The target is a helix-turn-helix transcriptional regulator from Desulfovibrionaceae.

Target sequence: MDTKTERLVKQNRPHSCKPSLEASAFADPHLILLNEKQAAAFLGLTDRTLQQRRYYSQPPAYIKLPGSNAVRYRLSELIAFVEAGEVPLE

Starting nanobody, numbered sequentially along the chain: QVQLQESGGGLVQPGSSLRLSCAASGFTSIFAIMAWVRQAPGKGPEWVSKILLHGGITWYATSVKGRFSISRDNPSKTLYLQMNSLRPEDSAVYYCARWDLSYKRKQGDYRGQGTQVTVSS

Every structure and every change in binding described here is computed rather than measured.

How do the binder mutations Phe31Ile and Lys104Arg together affect binding? In CDR1, Phe31 rests against target Phe42, Ile79, Val82 and Glu83. In CDR3, Lys104 hydrogen-bonds to the backbone of target Glu83 and forms a salt bridge with Glu86.

Prediction: Favourably; binding improves, and this mutant becomes the parent sequence. Ile31 keeps only target Ile79 and Glu83, Arg104 adds a hydrogen bond from its backbone to Glu83, and binder Arg105 now pairs with Glu86. Better engagement of this acidic patch may help, though neither mutation can be credited alone.

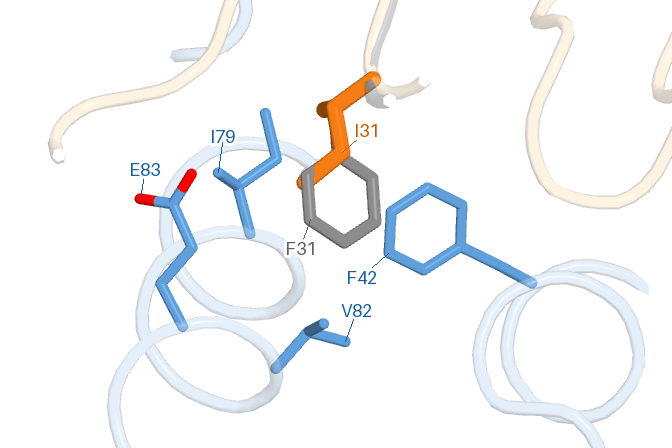
Phe31Ile, with the old side chain gray, the new one orange, and target Phe42, Ile79, Val82 and Glu83 blue. Dashes in these pictures mark polar contacts in a single prediction; the description keeps to bonds found in a majority of the models.

Will Ser102Tyr let the binder engage the target more strongly? This CDR3 serine hydrogen-bonds to target Glu83.

Prediction: No, less strongly, so the serine stays. Tyrosine loses the bond and only grazes target Ile79 and Glu83, while binder Ile31 and Arg104 also lose contacts with Glu83. The ring is probably too bulky here.

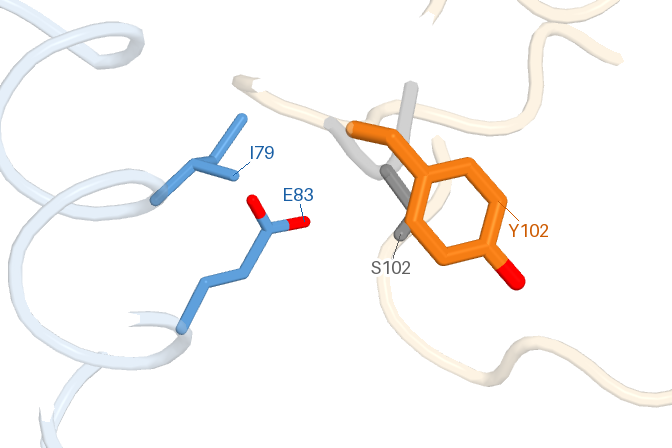
Ser102Tyr beside target Ile79 and Glu83.

Up, down or flat: where do Tyr103Gln and Arg104His take binding? In CDR3, Tyr103 lies along target Ser76, Ile79 and Ala80, both residues hydrogen-bond to Glu83, and Arg104 pairs with Glu86.

Prediction: Flat, and the parent sequence stands. Gln103 keeps only its backbone bond to target Glu83, which His104 merely leans against. The contacts do not explain why these losses cost so little.

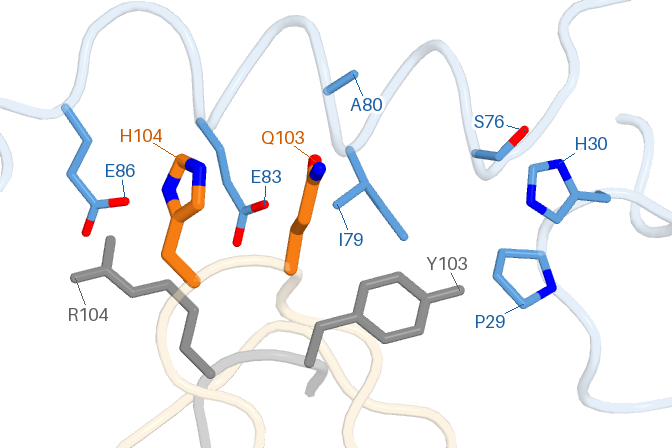
Tyr103Gln and Arg104His with target Ser76, Ile79, Ala80, Glu83 and Glu86.

What is the effect of Gln107Val, at a CDR3 position with no stable target contact?

Prediction: Unfavourable; binding suffers, and glutamine is kept. Valine makes no lasting contact either, but the binder shifts, loosening its hold on target Ile79 and Glu83. A beta-branched residue may alter the loop's shape.

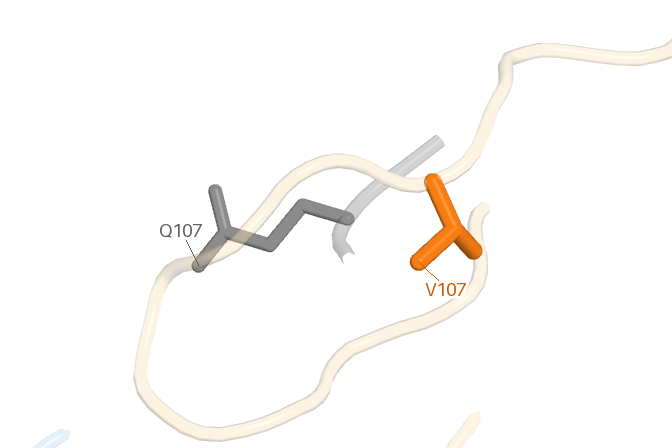
Gln107Val, with no target residue close enough to draw.

Does Leu52Ile strengthen binding? This CDR2 leucine sits against target Phe42 and Leu75.

Prediction: No, binding is about as strong, and leucine stays. Isoleucine meets the same residues, and binder Tyr103 gains a hydrogen bond to the backbone of target Ser76. This hydrophobic patch seems to accept either isomer.

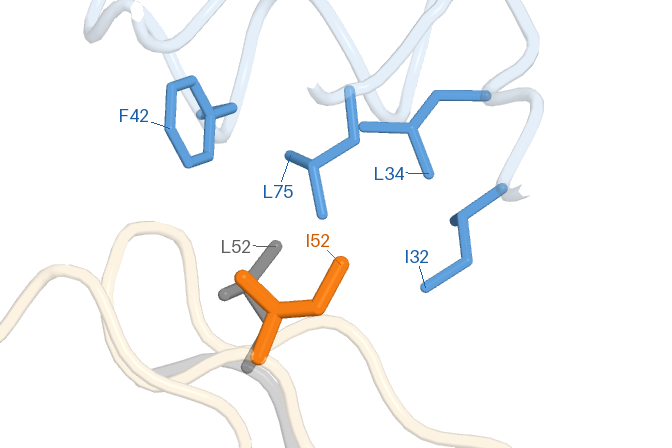
Leu52Ile among target Ile32, Leu34, Phe42 and Leu75.

Does binding go up, go down or stay flat with Asp109Thr? This CDR3 aspartate lies near target Glu22, which is also negative.

Prediction: Up, and the mutation joins the parent sequence. Threonine has no persistent target contact, so the gain probably comes from removing charge repulsion.

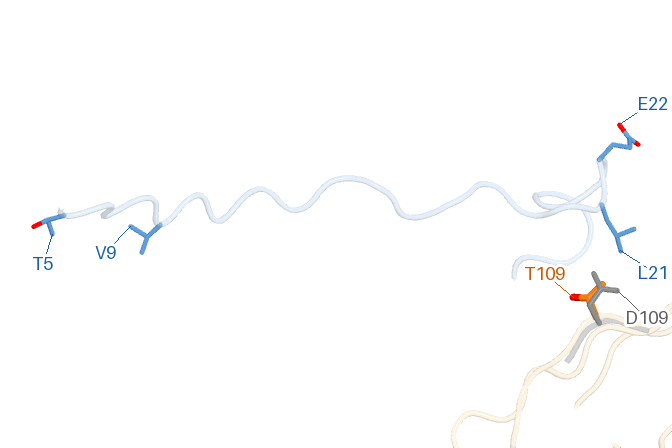
Asp109Thr with target Thr5, Val9, Leu21 and Glu22.

What does Ile31Val do to binding? The CDR1 isoleucine touches Ile79 and Glu83 on a target helix.

Prediction: It is very unfavourable; binding suffers greatly, and isoleucine remains. Valine keeps target Ile79 but loses Glu83, while binder Val37 picks up target Ala25. Shorter by one carbon, the side chain may no longer fill the space against the helix.

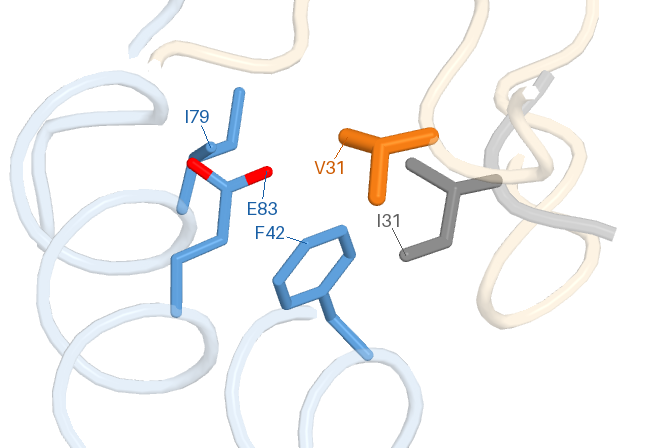
Ile31Val near target Phe42, Ile79 and Glu83.

Will the binder hold more tightly with Ile57Glu? In CDR2, Ile57 rests on target Gln38.

Prediction: No, far less tightly, and the mutant is dropped. Glutamate still touches target Gln38 and even hydrogen-bonds to it, but binder Trp47 loses target Phe26. The new bond may not repay the cost of partly burying a charge.

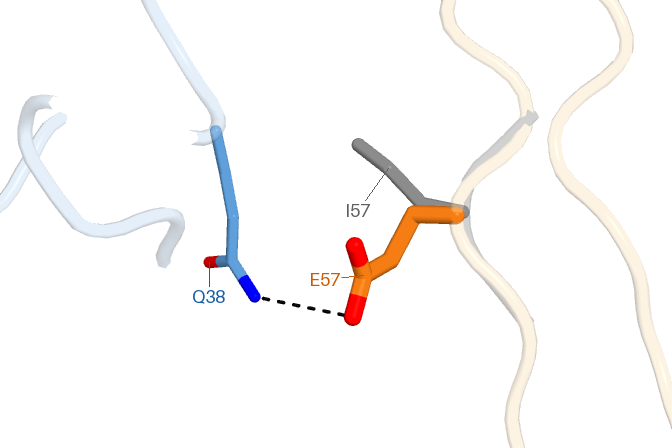
Ile57Glu beside target Gln38, with the old binder overlaid on the new pose.

Up, down or flat for Trp99Arg with Tyr103Ser? In CDR3, Trp99 contacts target Phe26 and Ala27, and Tyr103 covers target Ser76, Ile79 and Ala80.

Prediction: Down, so neither is kept. Arg99 meets target Phe26 and Pro29, while Ser103 gives up the ring's contacts and adds a hydrogen bond to target Glu83. Lost aromatic surface may be responsible, but the mutations' effects cannot be separated.

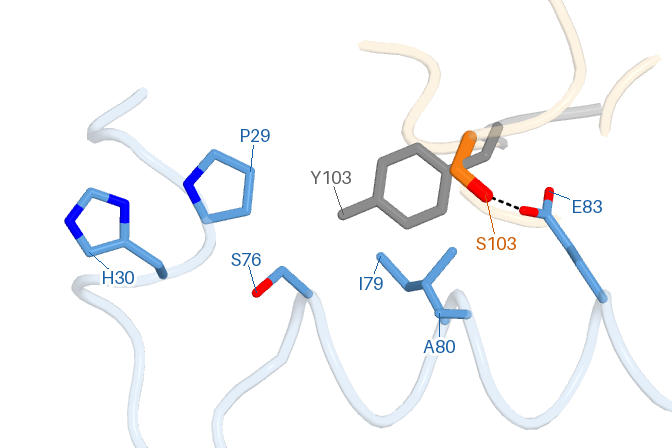
Tyr103Ser with target Ser76, Ile79, Ala80 and Glu83.

How does binding respond to His54Asn with Ser102Arg? His54 in CDR2 lies against target Phe42 and hydrogen-bonds to its backbone; Ser102 in CDR3 bonds to target Glu83.

Prediction: Unfavourably; binding weakens, and the parent sequence stands. Asn54 touches target Phe42 without the bond, Arg102 only brushes target Ile79 and Glu83, and binder Arg104 loses its hydrogen bonding to Glu83. This resembles Ser102Tyr, suggesting crowding, although Asn54 may contribute.

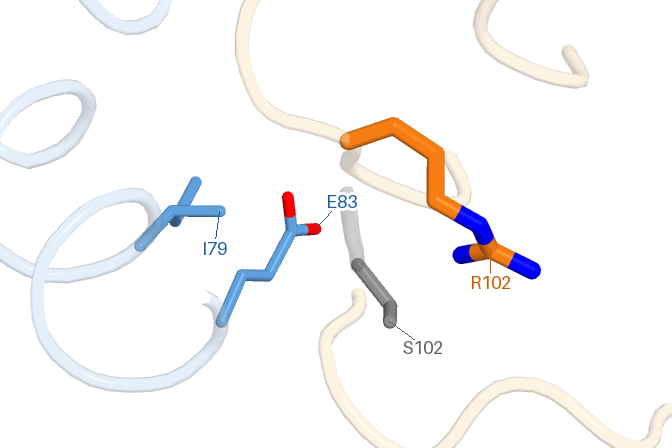
Ser102Arg near target Ile79 and Glu83, with the old binder overlaid on the new pose.

Will Lys50Val make the binder engage more strongly? This CDR2 lysine lies against target Phe26 and hydrogen-bonds to its backbone.

Prediction: No, less strongly, so lysine stays. Valine contacts target Leu21 and Phe26, but its side chain cannot hydrogen-bond, and binder Trp59 trades target Ile32 for Leu21. A new bond from binder Trp99 to the target's Phe26 backbone apparently fails to compensate.

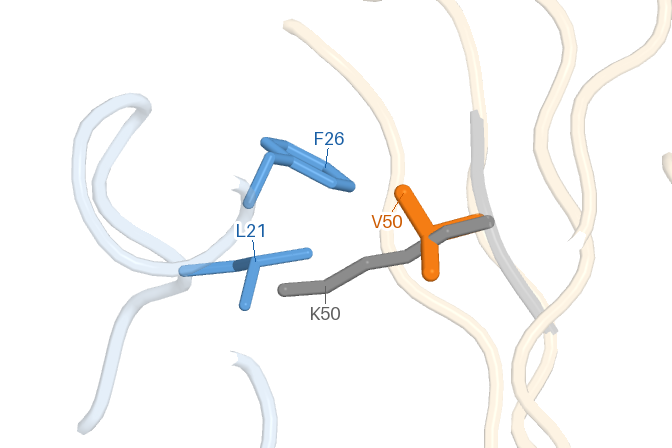
Lys50Val with target Leu21 and Phe26, the old binder overlaid on the new pose.

Is binding up, down or flat with His54Arg? The CDR2 histidine touches target Phe42 and bonds to its backbone.

Prediction: Up, and this mutant becomes the parent sequence. Arginine preserves those interactions and also reaches target Val82. Its long chain probably adds packing while still donating the hydrogen bond.

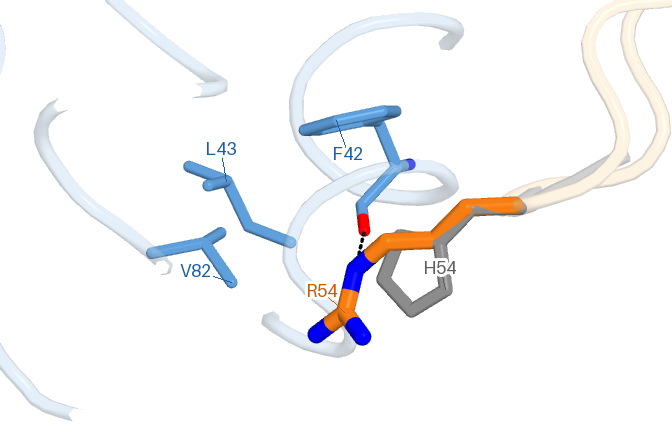
His54Arg with target Phe42, Leu43 and Val82, the old binder overlaid on the new pose.

What effect does Ile31Ser have, replacing the CDR1 side chain that meets target Ile79 and Glu83?

Prediction: A very unfavourable one; binding falls sharply, and isoleucine is retained. Serine scarcely reaches target Glu83, binder Arg54 loses its bond to target Phe42, and binder Trp59 leaves target Ile32. As with valine, the likely problem is too little hydrophobic bulk.

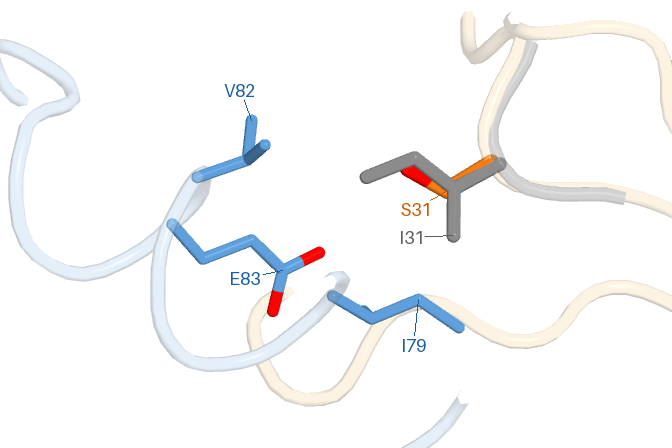
Ile31Ser beside target Ile79, Val82 and Glu83.

Does Arg54Tyr give a stronger hold? The CDR2 arginine contacts target Phe42 and Val82 and bonds to the Phe42 backbone.

Prediction: No, a weaker one, so arginine stays. Tyrosine touches the same residues but lacks the hydrogen bond. Histidine had the bond without reaching target Val82, so arginine's advantage plausibly lies in combining them.

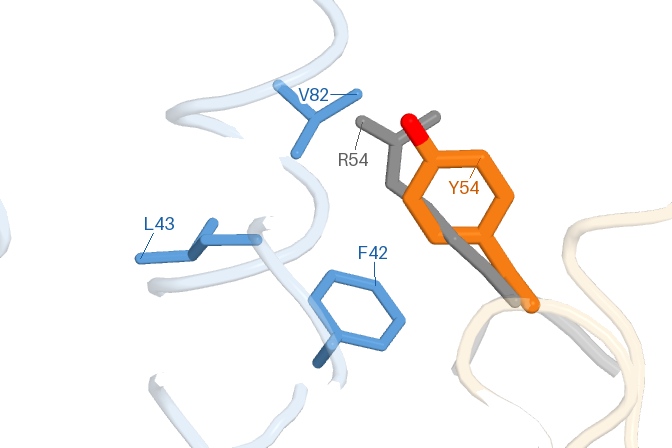
Arg54Tyr with target Phe42, Leu43 and Val82.

Up, down or flat: how does Trp59Tyr move binding? This CDR2 tryptophan covers target Ile32 and Leu34.

Prediction: Down, and tryptophan is kept. Tyrosine only skims these loop residues, suggesting that their hydrophobic surface needs the broader indole ring.

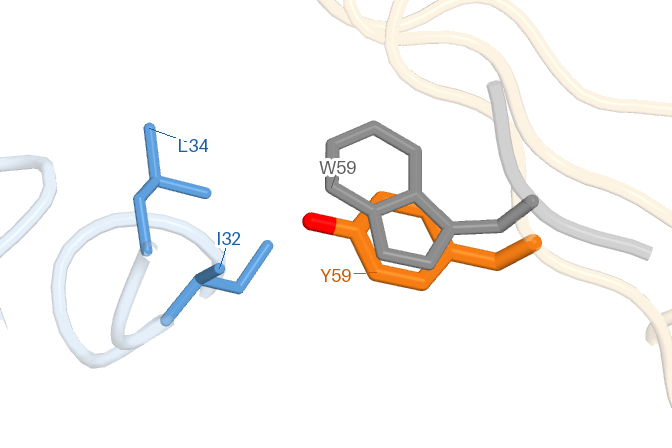
Trp59Tyr beside target Ile32 and Leu34.

What is the effect of Thr109Leu, where the CDR3 threonine has no lasting target contact?

Prediction: Neutral; binding is essentially unaltered, and threonine stays. Leucine reaches target Leu8, Glu22 and Phe26 without evident benefit. What seems to matter here is the absence of a negative charge.

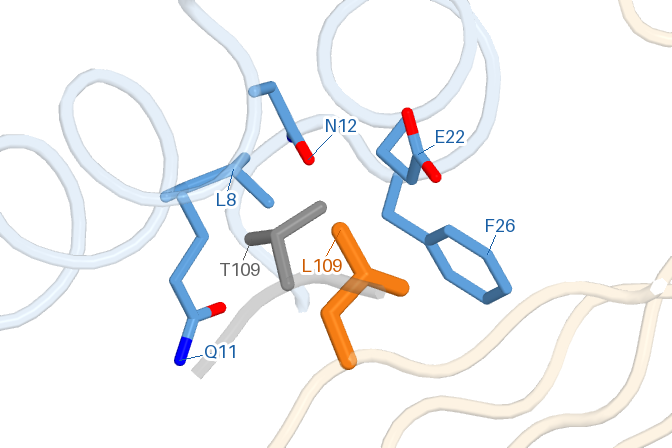
Thr109Leu with target Leu8, Glu22 and Phe26.

Will Leu52Met with Leu101Trp strengthen binding? Leu52 in CDR2 meets target Phe42 and Leu75. Leu101 in CDR3 nestles among target Pro29, His30 and Ile79, its backbone hydrogen-bonding to His30.

Prediction: No, binding is far weaker, and both leucines remain. Met52 keeps the same partners, but Trp101 loses target His30, and binder Trp59 loses target Ile32. An oversized residue at 101 is the likelier cause, though it is not tested alone.

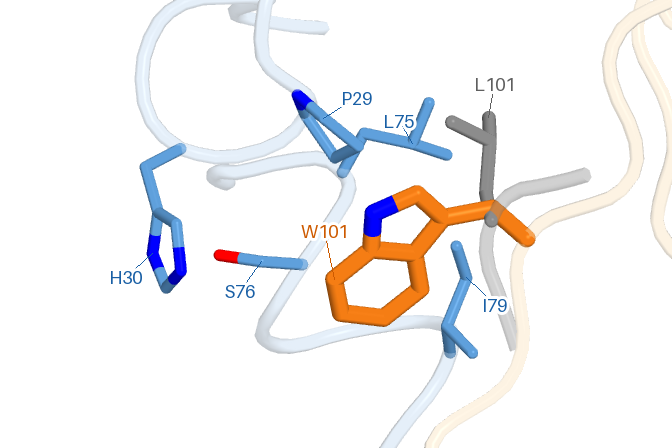
Leu101Trp among target Pro29, His30, Leu75, Ser76 and Ile79.

Does Trp99Glu send binding up, send it down or leave it flat? In the current parent sequence, this CDR3 tryptophan touches target Pro29.

Prediction: Flat, and the mutation is not carried forward. Glutamate and binder Ile33 settle against target Phe26, while binder Trp47 reaches target Ser24 and binder Lys50 bonds to the backbone of target Ala25. These gains may offset the missing ring.

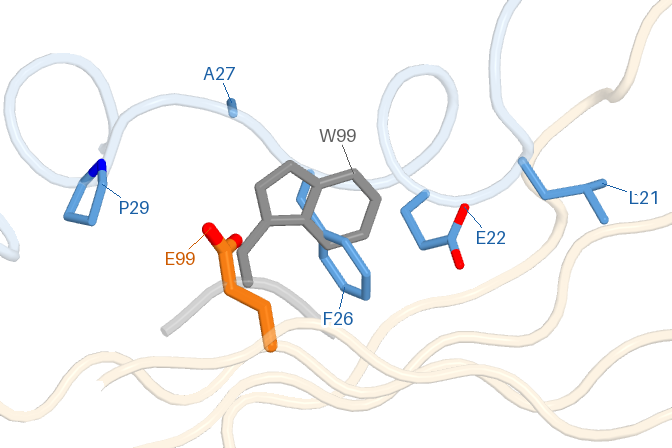
Trp99Glu with target Phe26, Ala27 and Pro29.

How does Ser102Tyr affect binding now that the parent sequence carries Arg54 and Thr109? The CDR3 serine still hydrogen-bonds to target Glu83.

Prediction: Unfavourably; binding suffers again, and serine stays. Tyrosine makes only glancing contact with target Ile79 and Glu83, and binder Ile31, Trp99 and Tyr103 lose target Glu83, Pro29 and Ser76, respectively. The lost bond and added bulk remain the likely causes.

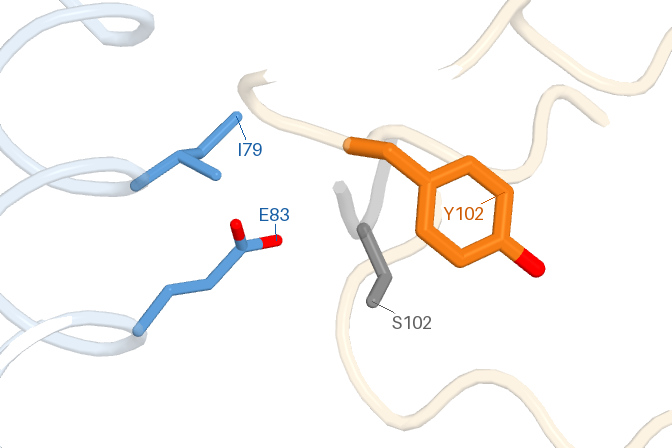
Ser102Tyr with target Ile79 and Glu83.

Which design comes out best? It carries Phe31Ile, His54Arg, Lys104Arg and Asp109Thr, has a confidently modelled interface, and is predicted to bind far better than the start.

Final sequence: QVQLQESGGGLVQPGSSLRLSCAASGFTSIIAIMAWVRQAPGKGPEWVSKILLRGGITWYATSVKGRFSISRDNPSKTLYLQMNSLRPEDSAVYYCARWDLSYRRKQGTYRGQGTQVTVSS

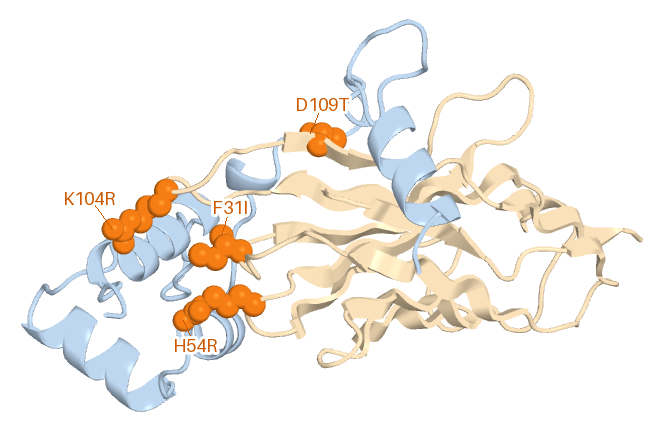
The final complex, with the target pale blue, the binder pale orange and side chains that differ from the start as orange spheres.

What does this target want from a binder? The predictions favour well-fitted hydrophobic side chains: isoleucine at 31 against target Ile79, leucine or isoleucine at 52 against target Phe42 and Leu75, isoleucine at 57 by target Gln38, tryptophan at 59 over target Ile32 and Leu34, and probably leucine at 101 beside target Pro29 and His30. Among polar residues, they favour arginine at 54, bonding to the backbone of target Phe42, and a small serine at 102, bonding to target Glu83. Binder Arg104 and Arg105 complement target Glu83 and Glu86, although 103 and 104 tolerate a joint change to glutamine and histidine. Position 99 also accepts glutamate, and 109 takes threonine or leucine.

The predictions argue against shrinking binder residues 31 or 59, replacing Lys50 with valine, placing an acid at 57 or 109, and adding bulk at 102 or, less certainly, 101.